# Exploring an antibody interface with a HEPN domain-containing protein

The target is a HEPN domain-containing protein from Pseudomonadota, and the sequence used here may be just one domain of it.

Target sequence: MDQRIQELAIKAREHWEKWLPRKTKELKDAGQFYAALHIVAVYTQAKIDEFIAKGYDKHKAEELALPLYILLEPEIQSPPPILH

The binder is an antibody Fv, made of heavy-chain and light-chain variable domains.

Starting design: VH: DVQLQESGPSLVKPSQTLSLTCSVTGDSSSIKVVSWIRKFPGNRLEYMGYVFKDGSAFYNPSLKSRISITRDTSKNQYYLDLNSVTTEDTATYYCANLLGGYWGQGTLVTVSA VL: DIVLTQSPATLSVTPGNSVSLSCRASQSINTNLHWYQQKSHESPRLLIKFASSRLSGIPSRFSGSGSGTDFTLSINSVETEDFGMYFCQQLNVLPMTFGGGTKLEIK

Here is the predicted structure of the unmutated complex.
């Protein structure tokens, strides 16, 4: 597969496993984790290509695109719901 | 240019398996992923899932274990199987590469006794 | 699942006038929203990707804007070939979802 897509999928895996453990568990339990990594990598590369077409260099394009799908906001380890 | 085309039966009986084929022709080297989408009567669209050329697939949880999306890379064909259909599965089925904006013409599948 | 709510359900317009179609997401989807046109008996046609990026070959009278939860497709000086259904679609959270659509019809 395209090396750029592989690299993005690896970034997504590392970030999600560390910072989004519930999302990761749900996807792994469904047997869909690697397919989910692949599609977000494809969409991120498409956004990077779009920024490059607008005149950004590769580094800046990645900086703008990665937060959209891959570098998602960490899951706050929520305390258990308050059951009152 | 790339073209996608759905094929398969237009009528399926309840409890059977709906099986469709998406044929990709033209410059298919740019197509890395194929999605299946269906449109119900009343214009509601549902994303069913996707498969990559390497066979990794994602299915909408709403379809659970009823759905299988596969491919044969030597034929540039992608397949949808939907098990245990009911009349609620009556819809027009599309295969697509969403980011490229390539959609098949759609095929109406009616589920009727 | 992310719910996309499109309004109005139907929009009647005289050719030559301009319109705006709304799509609202149940949670923030950044700019990960795409717009499709579907005319009767045709497959959907991708117009705008990532909220504002018009595909090659799409007339400049189509434009998209918005981020977060509120998105707009604008059509300046509607032409007769523009009548049909318009759908928004997101990929921020799997599964991908579509809005219920807006029908653009001649007044």
């Amino acid at each position: 597969m395209d090396q750029r897509i592989q690299e993005l999928a690896i970034k997504a895996r590392e970030h999600w496993e560390k910072w989004l453990p519930r999302k990761t568990k749900e996807l792994k339990d469904a047997g869909q984790f690697y397919a989910a990594l692949h599609i977000v990598a494809v969409y991120t590369q498409a956004k990077i290509d779009e920024f490059i077409a607008k005149g950004y260099d590769k580094h800046k394009a990645e900086e703008l695109a990665l937060p959209l799908y891959i570098l998602l906001e960490p899951e706050i380890q929520s305390p258990p719901p308050i059951l009152h | 240019d790339v073209q996608l085309q759905e094929s398969g039966p237009s009528l399926v009986k309840p409890s059977q398996t709906l099986s469709l084929t998406c044929s990709v022709t033209g410059d298919s080297s740019s197509i890395k992923v194929v999605s299946w989408i269906r449109k119900f009567p009343g214009n509601r669209l549902e994303y069913m899932g996707y498969v990559f050329k390497d066979g990794s697939a994602f299915y909408n949880p709403s379809l659970k274990s009823r759905i299988s999306i596969t491919r044969d890379t030597s034929k540039n064909q992608y397949y949808l199987d939907l098990n245990s259909v009911t009349t609620e599965d009556t819809a027009t089925y599309y295969c697509a590469n969403l980011l490229g904006g390539y959609w098949g013409q759609g095929t109406l599948v009616t589920v009727s006794a | 699942d992310i719910v996309l709510t499109q309004s109005p359900a139907t929009l009647s317009v005289t050719p030559g006038n301009s319109v705006s179609l709304s799509c609202r997401a149940s949670q923030s989807i950044n700019t990960n929203l795409h717009w499709y046109q579907q005319k009767s008996h045709e497959s959907p046609r991708l117009l705008i990707k990532f909220a504002s990026s018009r595909l090659s070959g799409i007339p400049s009278r189509f434009s998209g804007s918005g981020s977060g939860t509120d998105f707009t497709l604008s059509i300046n000086s509607v032409e007769t070939e523009d009548f049909g259904m318009y759908f928004c679609q997101q990929l921020n959270v799997l599964p991908m979802t579509f809005g219920g659509g807006t029908k653009l019809e001649i007044k």

The site lies on the target's helices. It includes the nonpolar Ala35, Ala36, Ile39, Val42, Ala46 and Leu68, the aromatic Tyr43 and Tyr69, and the polar or charged Gln32, His38, Lys47 and Glu50. Numbering runs sequentially along each chain and follows no antibody scheme.

All structures and outcomes here are computed by a model, and none has been tested experimentally. Each variant is built on, and compared with, the best design so far, called the template.

## Heavy-chain V33I

Heavy-chain Val33, in CDR-H1, rests against target Ile39. Isoleucine lengthens it by one carbon.

The change is predicted to be severely damaging, and valine stays. The model cannot place the variant reliably, so its contacts are unknown. A larger side chain that branches next to the backbone may be hard to fit here.

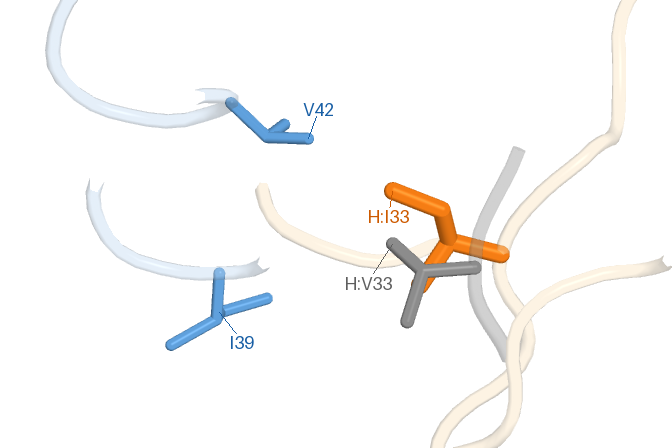
Heavy-chain V33I overlaid on the template's pose near target Ile39 and Val42, with the old side chain gray, the new one orange and target residues blue. The close-ups each come from a single predicted structure, whose polar contacts are dashed; the text counts only contacts that most of the models share.

## Heavy-chain Y50N + G101D and light-chain I29V

Heavy-chain Tyr50, in CDR-H2, hydrogen-bonds to the backbone of target Ala35 and lies against Ala35 and Ile39. Neither heavy-chain Gly101 nor light-chain Ile29 makes steady contact with the target.

The modelled interaction gets stronger, and all three changes enter the template. Asn50 keeps only the Ile39 contact, while Asp101 and Val29 stay off the target. Nearby, heavy-chain Phe58 gains target Ile39, and heavy-chain Leu98 gains Ile39 and Val42. Heavy-chain Val33, Phe52 and Ser56 lose Ile39, Val42 and Ala35, respectively. Removing the tyrosine ring may let the loops resettle around the helix, but no change can be credited alone.

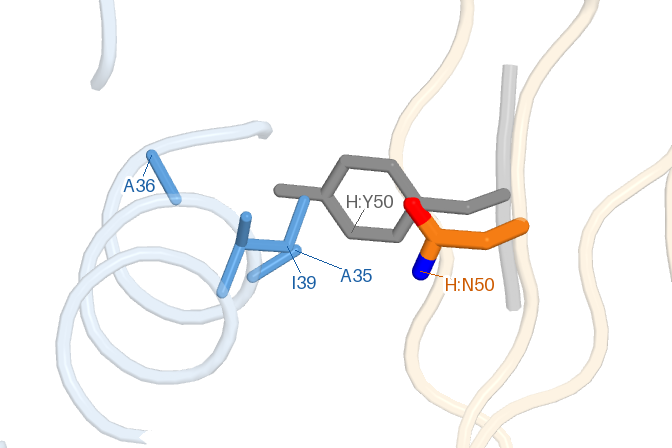
Heavy-chain Y50N with target Ala35, Ala36 and Ile39.

## Heavy-chain L98T and light-chain N32R + F50M

Heavy-chain Leu98, in CDR-H3, covers target Ile39, Val42 and Tyr43. Light-chain Asn32 hydrogen-bonds to and leans on target Tyr69, and light-chain Phe50 lies across Ala46, Lys47 and Glu50.

By the model, this variant is far less likely to bind, and it is dropped. No dependable pose emerges. Threonine offers less nonpolar surface, arginine puts a long charged group in place of a compact amide, and methionine lacks a flat ring. Any of these could be responsible.

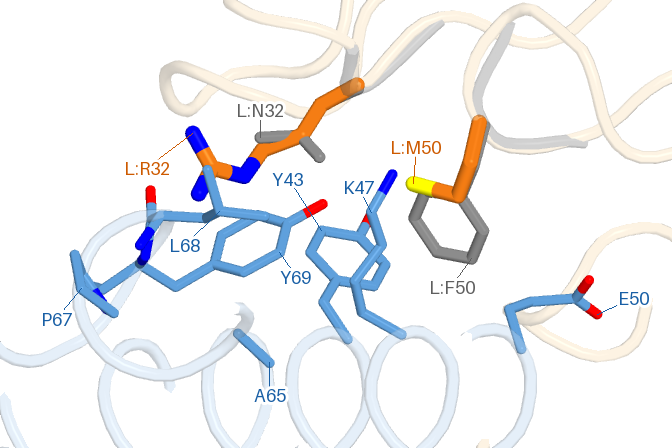
Light-chain N32R + F50M overlaid on the template's pose, with target Tyr43, Lys47, Glu50, Ala65, Pro67, Leu68 and Tyr69.

## Heavy-chain V33I with Asn50 present

In the current template, heavy-chain Val33 has no steady target contact. It again becomes isoleucine.

The change is predicted to be deleterious and is not kept. Ile33 reaches target Val42 and heavy-chain Phe58 picks up Ala35, but light-chain Met96 loses Tyr43. Isoleucine's shape may nudge the interface out of its preferred fit, so a new contact need not be a gain.

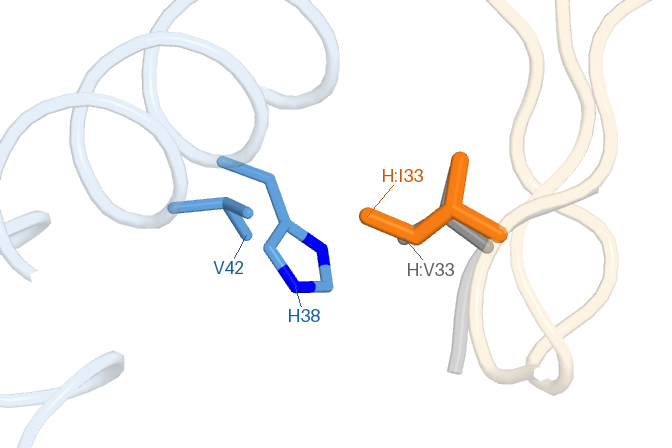
Heavy-chain V33I with target His38 and Val42.

## Light-chain T31G

Light-chain Thr31, in CDR-L1, hydrogen-bonds to target Lys47. Glycine removes its side chain.

The modelled interaction weakens, so threonine remains. Gly31 makes no steady contact. The lost hydrogen bond is a likely cause, and glycine may also loosen the loop.

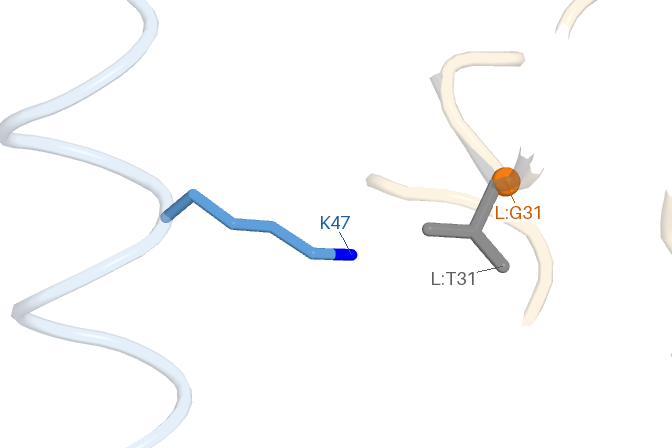
Light-chain T31G with target Lys47.

## Light-chain F50I

Light-chain Phe50, in CDR-L2, spreads its ring over target Ala46, Lys47 and Glu50. Isoleucine is also hydrophobic, but smaller and branched.

The prediction is strongly deleterious, and the template stands. The model finds no convincing arrangement for the complex. A flat ring can cover an alanine and the carbon stems of charged neighbors, which an aliphatic side chain probably does less well.

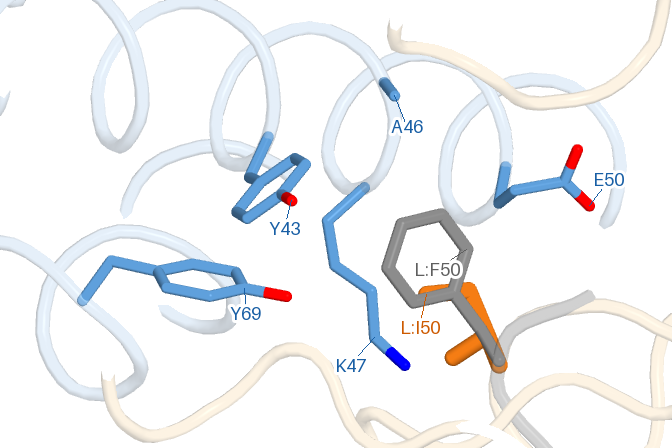
Light-chain F50I overlaid on the template's pose, with target Tyr43, Ala46, Lys47, Glu50 and Tyr69.

## Heavy-chain F52Y and light-chain F50M + L94F

Heavy-chain Phe52, in CDR-H2, touches target His38 and Ile39. Light-chain Phe50 covers target Ala46, Lys47 and Glu50, while light-chain Leu94, in CDR-L3, meets Ala36 and Ile39.

Together the changes are predicted to be highly damaging, and none is retained. The variant's placement is too uncertain to read. Losing the Phe50 ring is a plausible cause, given F50I, but the two enlarged side chains could also crowd the helix.

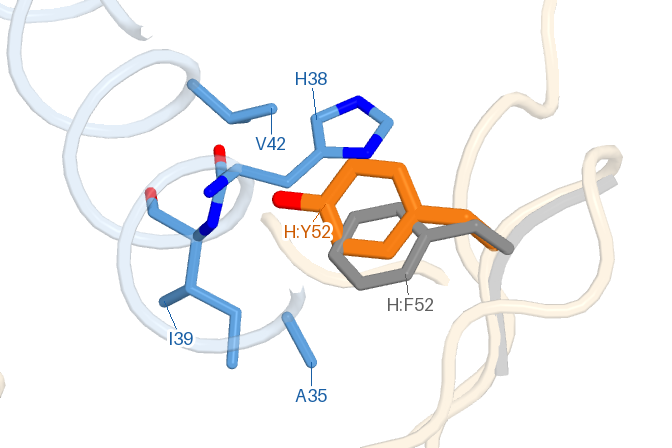
Heavy-chain F52Y overlaid on the template's pose, with target Ala35, His38, Ile39 and Val42.

## Heavy-chain F58N and light-chain N30M + S53A

Heavy-chain Phe58, in CDR-H2, sits against target Gln32, Ala36 and Ile39. Light-chain Asn30 touches target Leu68, and light-chain Ser53 contacts Glu50 with a hydrogen bond.

The model makes binding much less likely, and the variant is set aside. It has no trustworthy pose. The changes remove both an aromatic surface and a hydrogen-bonding hydroxyl, and their costs cannot be separated from the effect of N30M.

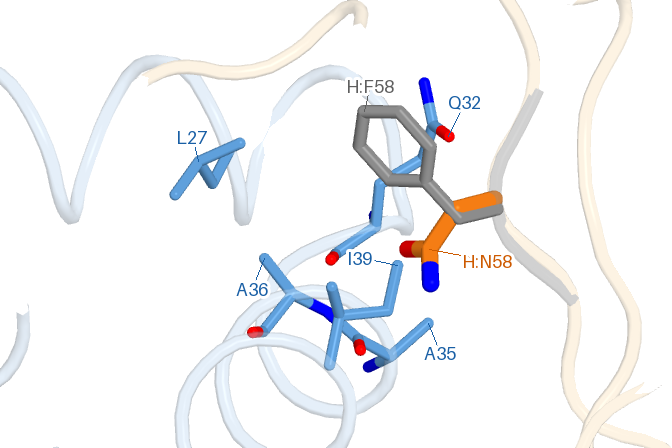
Heavy-chain F58N overlaid on the template's pose, with target Leu27, Gln32, Ala35, Ala36 and Ile39.

## Light-chain K49A

Light-chain Lys49, a framework residue just before CDR-L2, forms a salt bridge with target Glu50. Alanine is short and uncharged.

The modelled interaction becomes far weaker, so lysine stays. Ala49 only grazes Glu50. The acid probably benefits from a positive partner, a reminder that framework residues can belong to the binding surface.

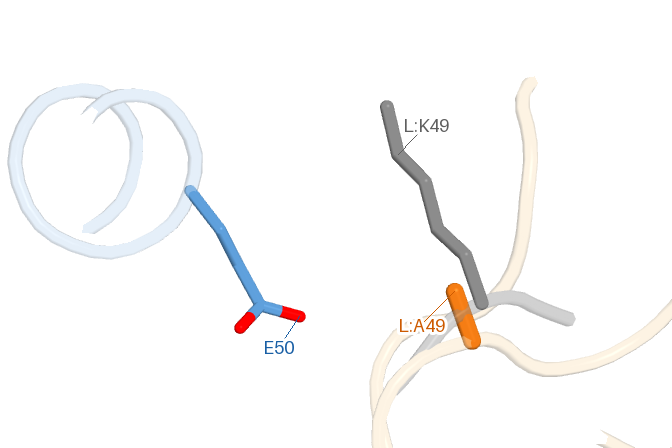
Light-chain K49A with target Glu50.

## Light-chain M96S

Light-chain Met96, in CDR-L3, presses against target Tyr43. Serine is much smaller and polar.

This change is predicted to be beneficial and joins the template. Ser96 hardly reaches Tyr43, so the contacts do not explain the gain. Perhaps methionine is slightly too bulky for the space.

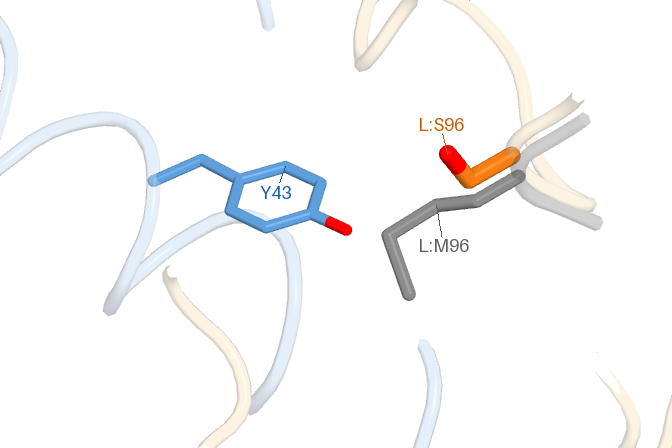
Light-chain M96S with target Tyr43.

## Heavy-chain A57W and light-chain N32D + S53T

Heavy-chain Ala57 only brushes target Gln32 and Ala35. Light-chain Asn32 rests on and hydrogen-bonds to target Tyr69, and light-chain Ser53 hydrogen-bonds to Glu50.

The combination is predicted to be very deleterious and is discarded. Yet Trp57 now lies against Gln32, Asp32 preserves both interactions with Tyr69, and Thr53 keeps its hydrogen bond while packing against Glu50. These contacts do not account for the loss. A partly buried negative charge or the bulk of tryptophan could carry a hidden cost.

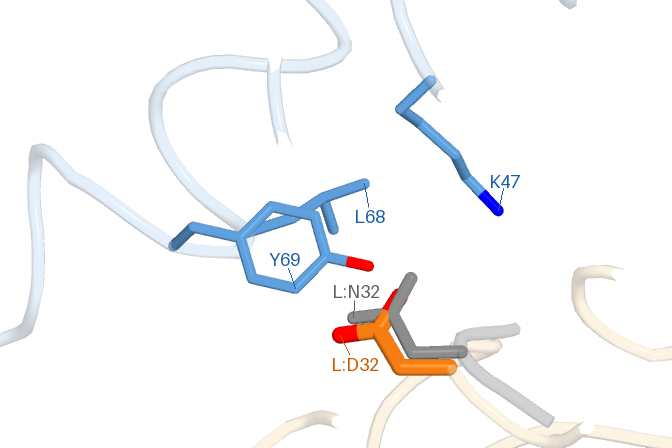
Light-chain N32D with target Lys47, Leu68 and Tyr69.

## Light-chain N32D + S53I + L94D

In the template, light-chain Asn32 hydrogen-bonds to target Tyr69 and light-chain Ser53 to Glu50. Light-chain Leu94 covers target Ala36 and Ile39.

Predicted binding falls sharply, and the template is unchanged. The model settles on no clear pose. Asp94 would bring charge to a nonpolar patch and Ile53 cannot hydrogen-bond through its side chain, so N32D need not be the cause.

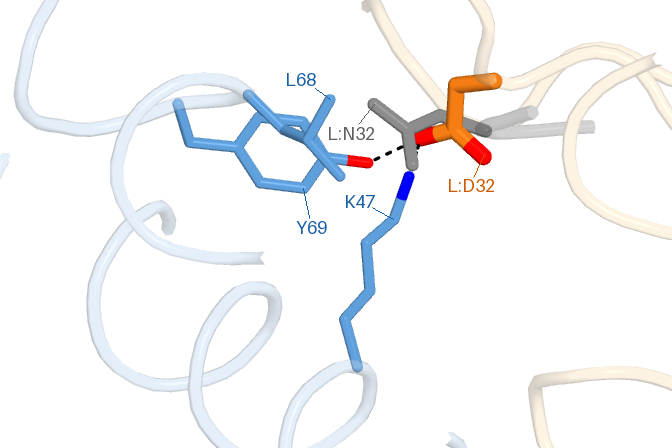
Light-chain N32D, from the variant with S53I + L94D, with target Lys47, Leu68 and Tyr69.

## Light-chain L94F

Light-chain Leu94, against target Ala36 and Ile39, now changes alone to the larger phenylalanine.

The variant is much less likely to bind, by the model, and leucine is kept. Phe94 holds both contacts and also reaches target Val40. The contacts show no obvious defect, but the rigid ring may be too large to let the surrounding surfaces fit well.

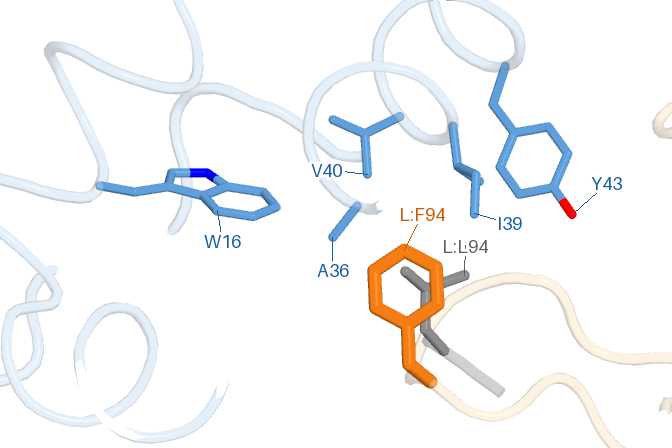
Light-chain L94F with target Trp16, Ala36, Ile39, Val40 and Tyr43.

## Heavy-chain V33L + F52S and light-chain N30F

Heavy-chain Val33 has no steady contact, while heavy-chain Phe52 lies against target Ala35, His38 and Ile39. Light-chain Asn30, in CDR-L1, touches target Leu68.

The set is predicted to be advantageous and becomes the template. Leu33 now packs against His38, which Ser52 scarcely touches, and Phe30 sits on Leu68. Shrinking position 52 may make room for leucine, which branches farther from the backbone than isoleucine does. Phenylalanine is also a natural partner for Leu68, though the individual contributions are unresolved.

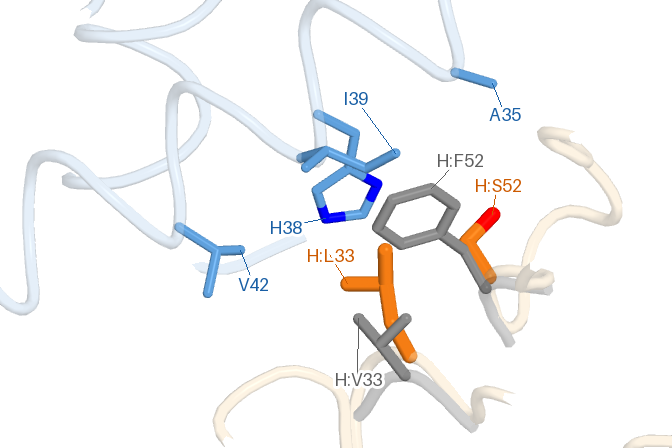
Heavy-chain F52S + V33L with target Ala35, His38, Ile39 and Val42.

## Heavy-chain A57T and light-chain S53I + N92V

Heavy-chain Ala57 skims target Gln32 and Ala35, and light-chain Asn92 skims Leu68 and Tyr69. Light-chain Ser53 hydrogen-bonds to target Glu50.

The model rates these changes as heavily damaging, and they go no further. The complex cannot be positioned with confidence. Losing the Ser53 hydroxyl may contribute, but the earlier variant with Thr53 keeps that bond and also fares badly, and position 53 never changes alone.

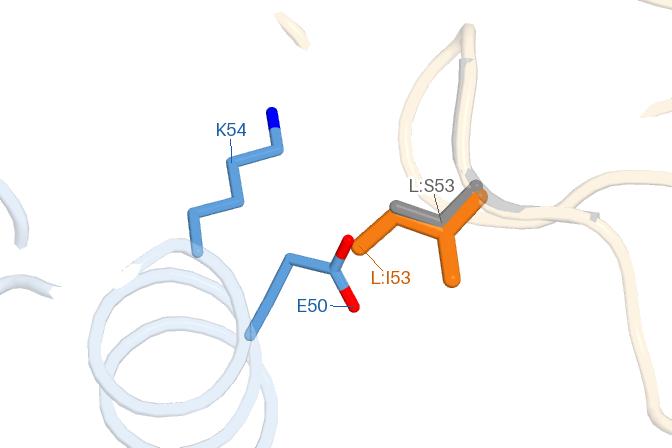
Light-chain S53I overlaid on the template's pose, with target Glu50 and Lys54.

## Heavy-chain S52F

Heavy-chain Ser52 makes only glancing contact with target His38. This change restores the original phenylalanine while keeping heavy-chain Leu33 and light-chain Phe30.

The modelled interaction gets much weaker, and serine stays. Phe52 regains Ala35, His38 and Ile39, but Leu33 loses His38. The two side chains probably compete for space, making the small residue preferable when Leu33 is present.

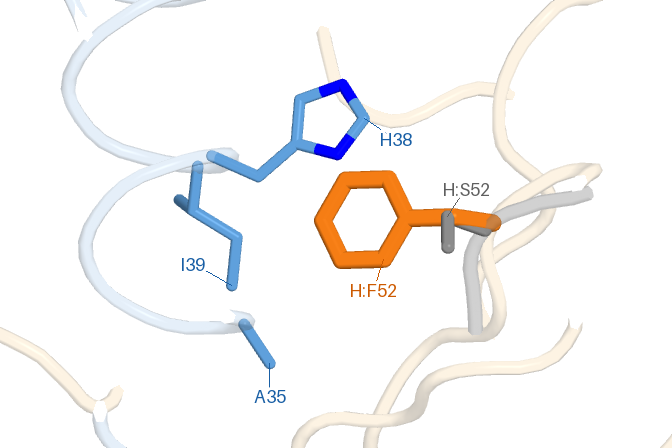
Heavy-chain S52F with target Ala35, His38 and Ile39.

## The resulting design and what the target wants

The best design carries heavy-chain V33L + Y50N + F52S + G101D and light-chain I29V + N30F + M96S. The model places it confidently and rates it far more likely to bind than the starting design.

Final design: VH: DVQLQESGPSLVKPSQTLSLTCSVTGDSSSIKLVSWIRKFPGNRLEYMGNVSKDGSAFYNPSLKSRISITRDTSKNQYYLDLNSVTTEDTATYYCANLLGDYWGQGTLVTVSA VL: DIVLTQSPATLSVTPGNSVSLSCRASQSVFTNLHWYQQKSHESPRLLIKFASSRLSGIPSRFSGSGSGTDFTLSINSVETEDFGMYFCQQLNVLPSTFGGGTKLEIK

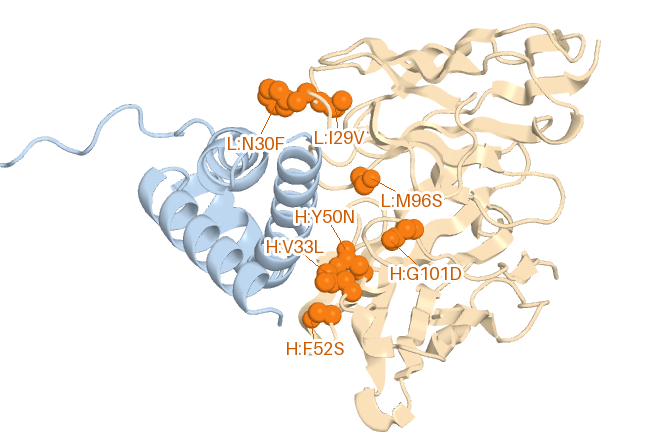
The whole final complex, with the target pale blue, the binder pale orange and side chains that differ from the start as orange spheres.

The predictions favor well-fitted nonpolar side chains over target Ala36, Ile39, Val42, Tyr43 and Ala46. Heavy-chain Leu98 and Leu99 and light-chain Leu91 and Leu94 supply much of this cover. Heavy-chain Phe58 spans target Gln32 and Ile39, and the backbone of heavy-chain Tyr59 hydrogen-bonds to Gln32. At target His38, the favored pairing is heavy-chain Leu33 with a small residue at 52.

Around target Lys47 and Glu50, the model prefers a ring at light-chain 50, a hydrogen-bonding side chain at 31 and a positive charge at 49. Light-chain Ser53 and Asn32 hydrogen-bond to target Glu50 and Tyr69, and light-chain Phe30 covers Leu68, although none is tested alone. Light-chain 96 does better as serine than as methionine.

The predictions argue against isoleucine at heavy-chain 33, phenylalanine at heavy-chain 52 alongside Leu33, and phenylalanine at light-chain 94. Each adds contacts yet lowers predicted binding, which suggests that this target rewards fit more than bulk.